Client: What is the target, and where is the site?

Consultant: It is UDP-glucose 6-dehydrogenase from Clostridium scindens, possibly just one domain of it. The site is a mostly helical patch with a few loop residues.

Client: The target sequence is: MGGFVADAAIKQMVLAGKSPRNAKVVILGLTFKENCPDSRNSKVEDIIKRLGEYGIEPVIIDPWANERDAKLEYNIELKKLDDAHNADCIIVAVAHNEYRKMSMEDIDLLYKDDLTSNEKVLIDVKGIYKISEIQKFGYRYWRL

The starting binder, a nanobody, is: EVQLVESGGGLVQAGGSLRLSCVASGIDVRLHELAWYRQPPGNERDWVATIWLSVTTYADSVKGRFTVSRDNAKNTLYLQMNSLEPEDTATYYCWDKDSDIWGQGTLVTVSS

The two are predicted to dock like this:
């Protein structure tokens, strides 16, 4: 359930000493399922709505999703990596192969430069990253 | 202003290797989806490879022979082409998908 994911992200940001209202939240993925351009009936919408209840407008990236469909279906504007840069919290919502293949260095690049590892929140909705990799980078990690 | 400048093309015999460079300005190559395309003489521009963060993908025709990479300090995208075949003869272009800017291209000719 998307509300549960959003609540978990907010809890982890509070535990990281962040004010969630001032935090930059990046959502990786919008489509209904991985490796497919179809965004109809996306469960990511529930995450976005719940974050909105806390005054948070996330930056949403999906290399598979169609920009026009995202605007028409959900009234969101898909962004690029350059816009996602400097995150406080990253939510990996769809298990696209691109996200499965991301290295620790790739993930780390997306966070604000001035964060310590325990201030970086990673919400891995589909559980696509290995625990051994997570332990190496010391992020605040949550999975569904 | 985004600019992409390719270099490294030339004449090479079949079985040989070349490394193409694409020097970028006005963007951070770490944060852009970048690609190589090629246009064989008299044909359409065909996708060759894409790099997004550290994730690379390749057209079937070049898998195992071509490798895309970056030097972040030099803000430069590379295409290492090995085991070249005459069918690889083309003008090679780099493309920044995020800004939709193309380089001017560099010609690779592979002789049999």
């Amino acid at each position: 359930m998307g509300g549960f994911v959003a609540d978990a992200a907010i809890k982890q940001m509070v535990l990281a000493g962040k004010s969630p209202r001032n935090a930059k939240v990046v959502i990786l993925g919008l489509t209904f399922k991985e490796n497919c351009p179809d965004s109809r009936n996306s469960k990511v919408e529930d995450i976005i709505k719940r974050l909105g209840e806390y005054g948070i407008e996330p930056v949403i990236i999906d290399p598979w999703a169609n920009e026009r469909d995202a605007k028409l279906e959900y009234n969101i504007e898909l962004k690029k990596l350059d816009d996602a840069h400097n995150a406080d919290c990253i939510i990996v919502a769809v298990a696209h192969n691109e996200y499965r293949k991301m290295s620790m260095e790739d993930i780390d690049l997306l966070y604000k430069d001035d964060l310590t590892s325990n201030e970086k929140v990673l919400i891995d909705v589909k559980g696509i990253y290995k625990i051994s990799e997570i332990q190496k980078f010391g992020y605040r990690y949550w999975r569904l | 202003e985004v600019q992409l400048v390719e270099s490294g093309g030339g004449l090479v015999q079949a079985g040989g290797s070349l490394r193409l460079s694409c020097v970028a300005s006005g963007i951070d190559v770490r944060l852009h989806e970048l690609a190589w395309y090629r246009q064989p003489p008299g044909n359409e521009r065909d996708w060759v490879a894409t790099i997004w963060l550290s994730v690379t993908t390749y057209a079937d025709s070049v898998k195992g022979r071509f490798t895309v990479s970056r030097d972040n300090a030099k803000n430069t995208l590379y295409l290492q082409m090995n085991s070249l075949e005459p069918e690889d003869t083309a003008t090679y272009y780099c493309w920044d998908k995020d800004s939709d800017i193309w380089g001017q291209g560099t010609l690779v000719t592979v002789s049999s």

How does it look?

Consultant: It has no reliable placement on the target. Nothing here is measured: the structures and effects are all computed predictions. Numbering is sequential along each chain, with no antibody scheme.

Client: Does the binder bind the target better with S54Y, in CDR2?

Consultant: No, it is predicted to bind worse. Neither the serine nor the tyrosine version docks convincingly, so contacts cannot explain the difference. The starting sequence remains the working design.

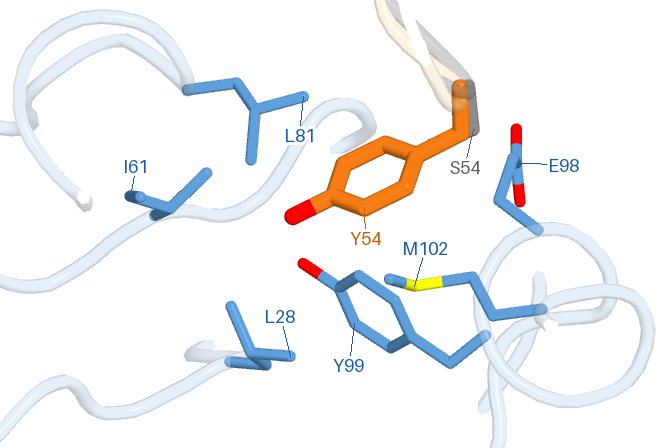
S54Y near target Leu81, Glu98 and Tyr99, with the old binder overlaid on the new pose, the old side chain gray, the new one orange and target residues blue. Throughout, dashed lines are the polar contacts of just the one model drawn; the text goes by what most predictions agree on, which may be fewer bonds.

Client: Is binding better after D98G, in CDR3, or not?

Consultant: Better, the prediction says. The binder now finds a credible pose, with the Gly98 backbone hydrogen-bonding to target Lys80 and Asp82. Dropping the aspartate may remove repulsion from Asp82 and let the loop approach closely. D98G enters the working design.

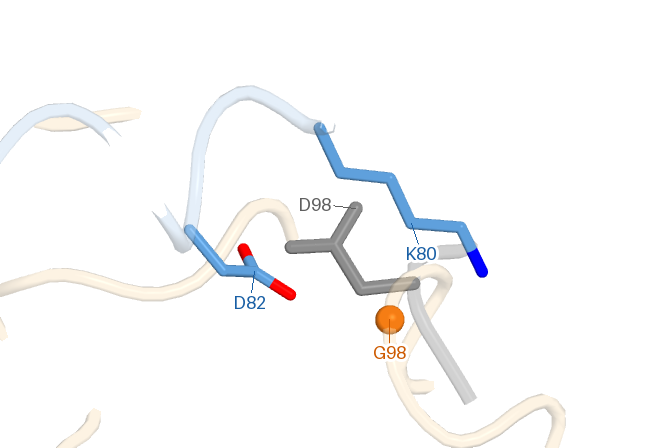
D98G with target Lys80 and Asp82.

Client: In what direction, if any, would H32N in CDR1 move binding?

Consultant: No direction; predicted binding stays about level. Binder His32 rests against target Asp82 and hydrogen-bonds to it, while asparagine keeps only the packing. That bond seems dispensable, but with nothing gained, histidine stays.

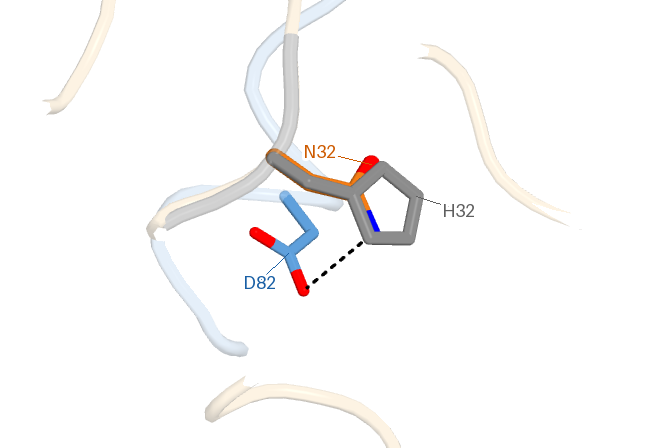
H32N with target Asp82.

Client: True or false: V55T, in CDR2, would boost affinity.

Consultant: False; predicted affinity falls sharply. Binder Val55 lies against target Glu98, Lys101 and Met102, and with threonine the pose becomes uncertain. The two are nearly the same shape, so trading a methyl for a hydroxyl probably spoils a nonpolar contact. Valine stays.

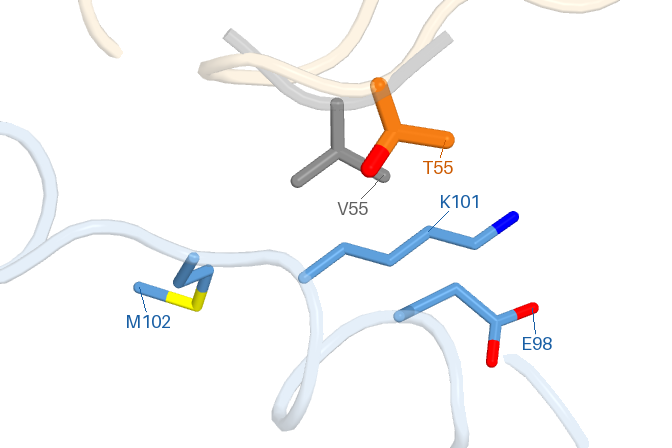
V55T with target Glu98, Lys101 and Met102.

Client: Does the binder do better with S54P?

Consultant: No, far worse in the prediction. In the working design, Ser54 hydrogen-bonds to target Asp106 through both backbone and side chain. Proline has neither an amide hydrogen nor a hydroxyl to offer, which may be why the variant has no dependable pose.

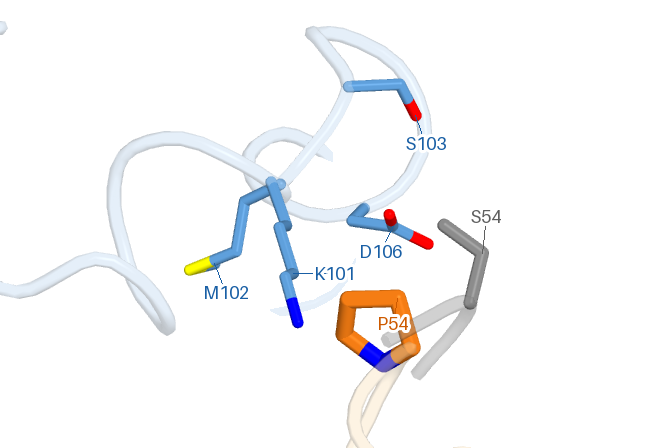
S54P with target Lys101, Met102, Ser103 and Asp106.

Client: Is binding better after G98Y, or not?

Consultant: Not. It is predicted to be much worse. The binder's Gly98 backbone bonds to target Lys80 and Asp82 give way to an unsettled pose. A bulky ring presumably cannot fit where the main chain comes so close, and glycine is retained.

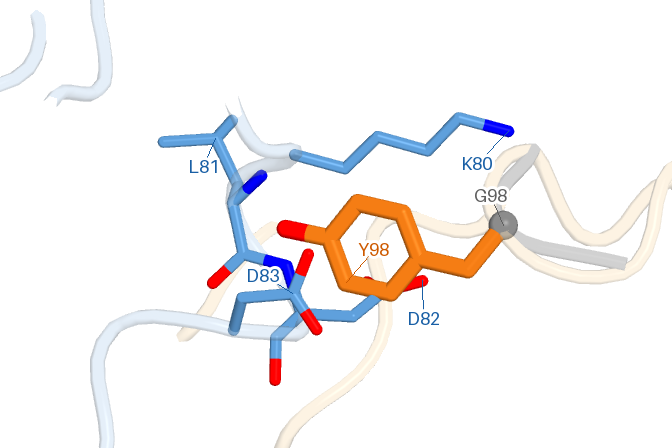
G98Y overlaid on the earlier design's pose, with target Lys80, Leu81, Asp82 and Asp83.

Client: Which way, if any, would V55Y move binding?

Consultant: Upward, by the prediction. Like valine, Tyr55 contacts target Glu98 and Lys101, but it exchanges Met102 for Asn97. Binder Arg30 also gains contact with target Leu109, and binder Trp52 with target Glu98. The broad ring plausibly suits the carbon stretches of those long charged side chains. V55Y joins D98G in the working design.

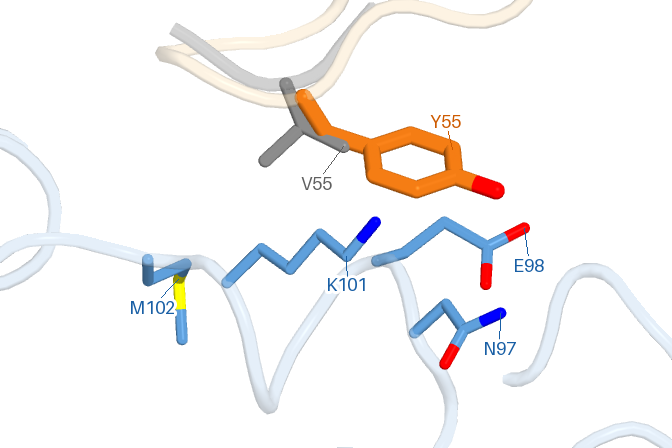
V55Y with target Asn97, Glu98, Lys101 and Met102.

Client: True or false: Y55S would raise affinity.

Consultant: False; the computed affinity drops steeply. Tyrosine covers target Asn97, Glu98 and Lys101, whereas serine leaves the binder without a clear placement. Together with threonine, this suggests that the position needs nonpolar surface and a hydroxyl alone will not do.

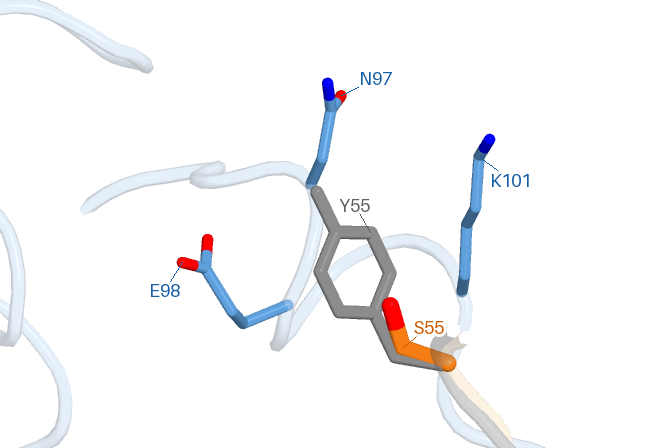
Y55S overlaid on the earlier design's pose, with target Asn97, Glu98 and Lys101.

Client: Does the binder bind better with S54L?

Consultant: No, it is expected to bind far worse. Serine's two bonds to target Asp106 are replaced by no trustworthy pose at all. Leucine keeps the backbone amide, so the likely trouble is a large, greasy side chain beside a carboxylate. Serine stays.

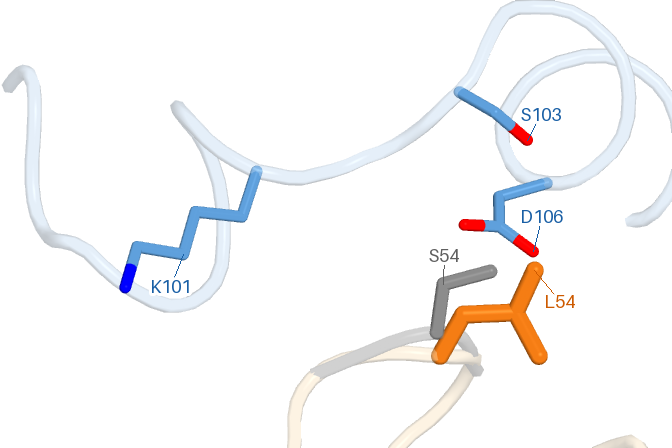
S54L overlaid on the earlier design's pose, with target Lys101, Ser103 and Asp106.

Client: Is binding better after H32Y, or not?

Consultant: Not better; it is essentially unchanged in the prediction. Tyrosine gives up histidine's hydrogen bond to target Asp82 but still touches that residue and reaches target His85. Binder Trp52 gains target Leu110, while binder Arg30 loses target Leu109 and binder Gly98 loses its bond to target Lys80. Gains and losses appear to cancel, and the working design keeps His32.

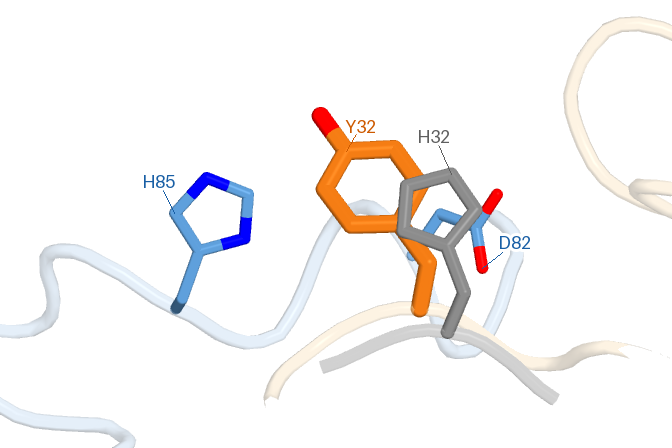
H32Y with target Asp82 and His85.

Client: In what direction, if any, would K97P in CDR3 move binding?

Consultant: Downward, and a long way, according to the prediction. Binder Lys97 only grazes target Lys80 and Asp82, so its contacts hardly explain why the pose becomes unreliable. Proline may distort the loop next to Gly98. Lysine is kept.

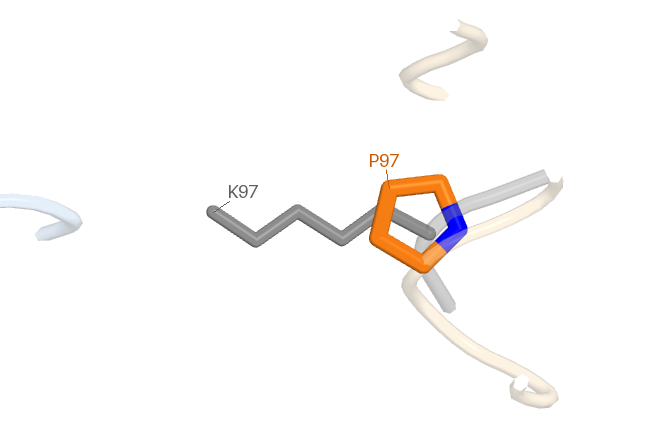
K97P, with no target residue close enough to be drawn.

Client: True or false: G98A would boost affinity.

Consultant: False; modelled affinity goes far down. Glycine bonds through its backbone to target Lys80 and Asp82, and a single added methyl leaves the docking in doubt. Since aspartate and tyrosine also fare poorly, the position probably needs glycine's tiny size or its unusual backbone angles.

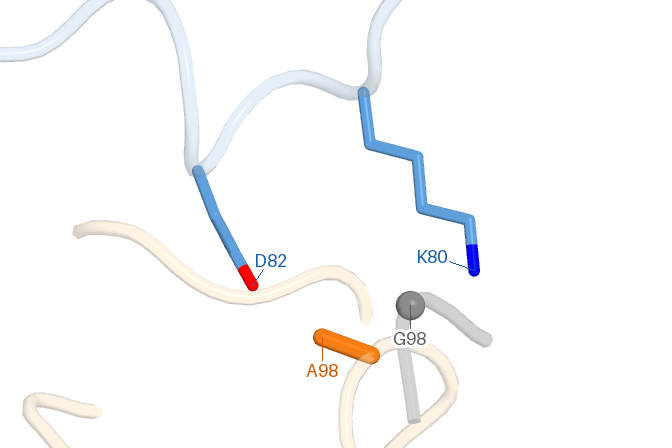
G98A with target Lys80 and Asp82.

Client: Does the binder bind better with S54G?

Consultant: No, worse, as predicted here. Glycine preserves the backbone bond to target Asp106 but loses the side-chain one. The drop is milder than with proline or leucine, suggesting that smallness preserves the fit while serine's hydroxyl adds grip. Ser54 remains.

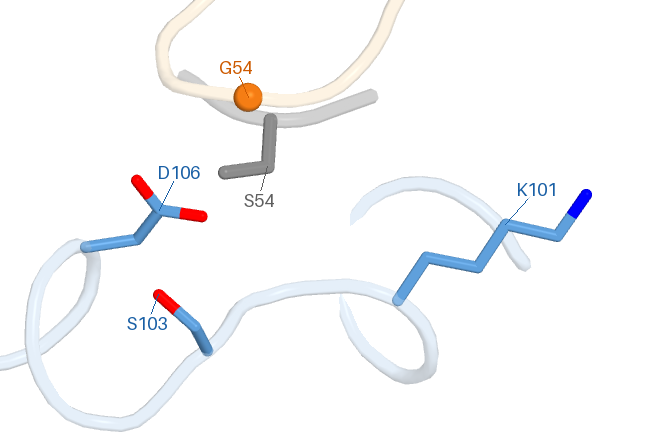
S54G with target Lys101, Ser103 and Asp106.

Client: Is binding better after L31F, in CDR1, or not?

Consultant: Not. The prediction is far worse. Binder Leu31 nestles against target His85 and Leu109, and with phenylalanine no convincing pose emerges. Both are hydrophobic, so the larger, flat ring is probably the wrong shape for this spot. Leucine stays.

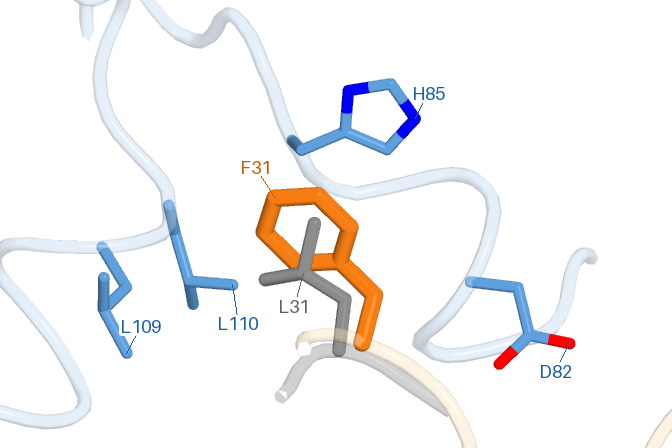
L31F with target Asp82, His85, Leu109 and Leu110.

Client: Which way, if any, would D96N in CDR3 move binding?

Consultant: Upward, in the prediction. Binder Asp96 puts a negative charge close to target Asp82, whereas the similarly sized, neutral asparagine hydrogen-bonds to it. Turning repulsion into attraction apparently outweighs the accompanying loss of both binder Gly98 backbone bonds, to target Lys80 and Asp82. D96N is carried forward.

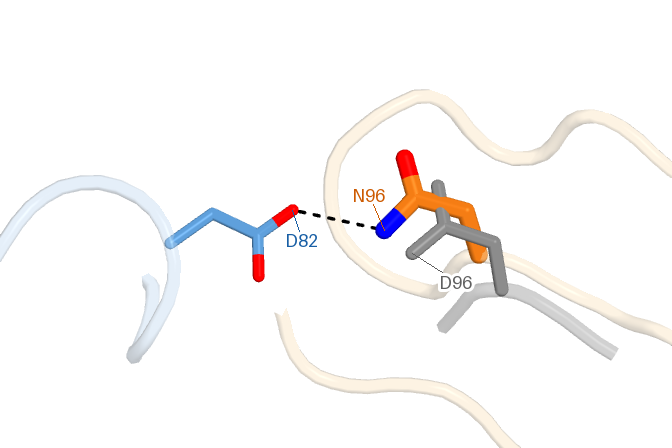
D96N with target Asp82.

Client: Which design comes out best overall?

Consultant: The one with the substitutions V55Y, D96N and D98G. It is predicted to bind far better than the start, though its interface is only moderately certain.

Its sequence is: EVQLVESGGGLVQAGGSLRLSCVASGIDVRLHELAWYRQPPGNERDWVATIWLSYTTYADSVKGRFTVSRDNAKNTLYLQMNSLEPEDTATYYCWNKGSDIWGQGTLVTVSS

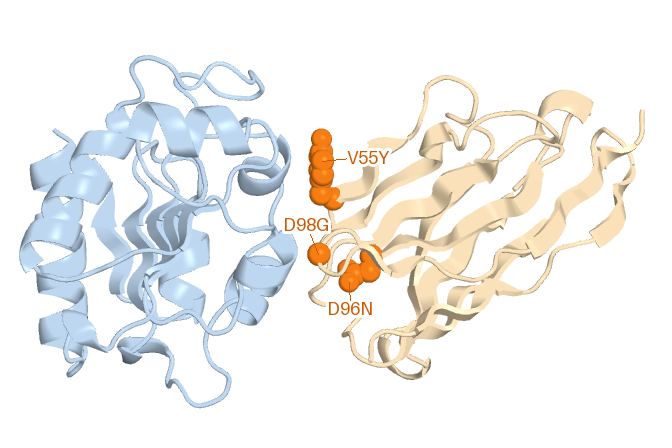
The whole final complex, with the target pale blue, the binder pale orange and side chains that differ from the start as orange spheres.

Client: So what does this target want from a binder?

Consultant: The predictions favor a hydrophobic core flanked by hydrogen bonds to two target aspartates. Binder Trp52 lies against target Leu81, Glu98, Tyr99, Met102 and Leu110, and binder Leu53 against Met102, Asp106 and Leu110, although no variant tests either position. Around them, the binder does best with an aromatic ring at 55 over target Asn97, Glu98 and Lys101, and with leucine at 31 against target His85 and Leu109.

Target Asp106 favors a small hydrogen-bond donor, serine, at binder position 54. Target Asp82 favors a neutral donor, asparagine, at 96, and also bonds to the backbone of binder Glu33, which touches target Leu81. Binder position 32 tolerates histidine, asparagine or tyrosine. Glycine is the best residue tried at 98, even though its own bonds are absent from the final model.

On the binder, the predictions argue against negative charge at 96 or 98, bulk at 54 or 98, small polar side chains at 55, phenylalanine at 31, and proline at 54 or 97.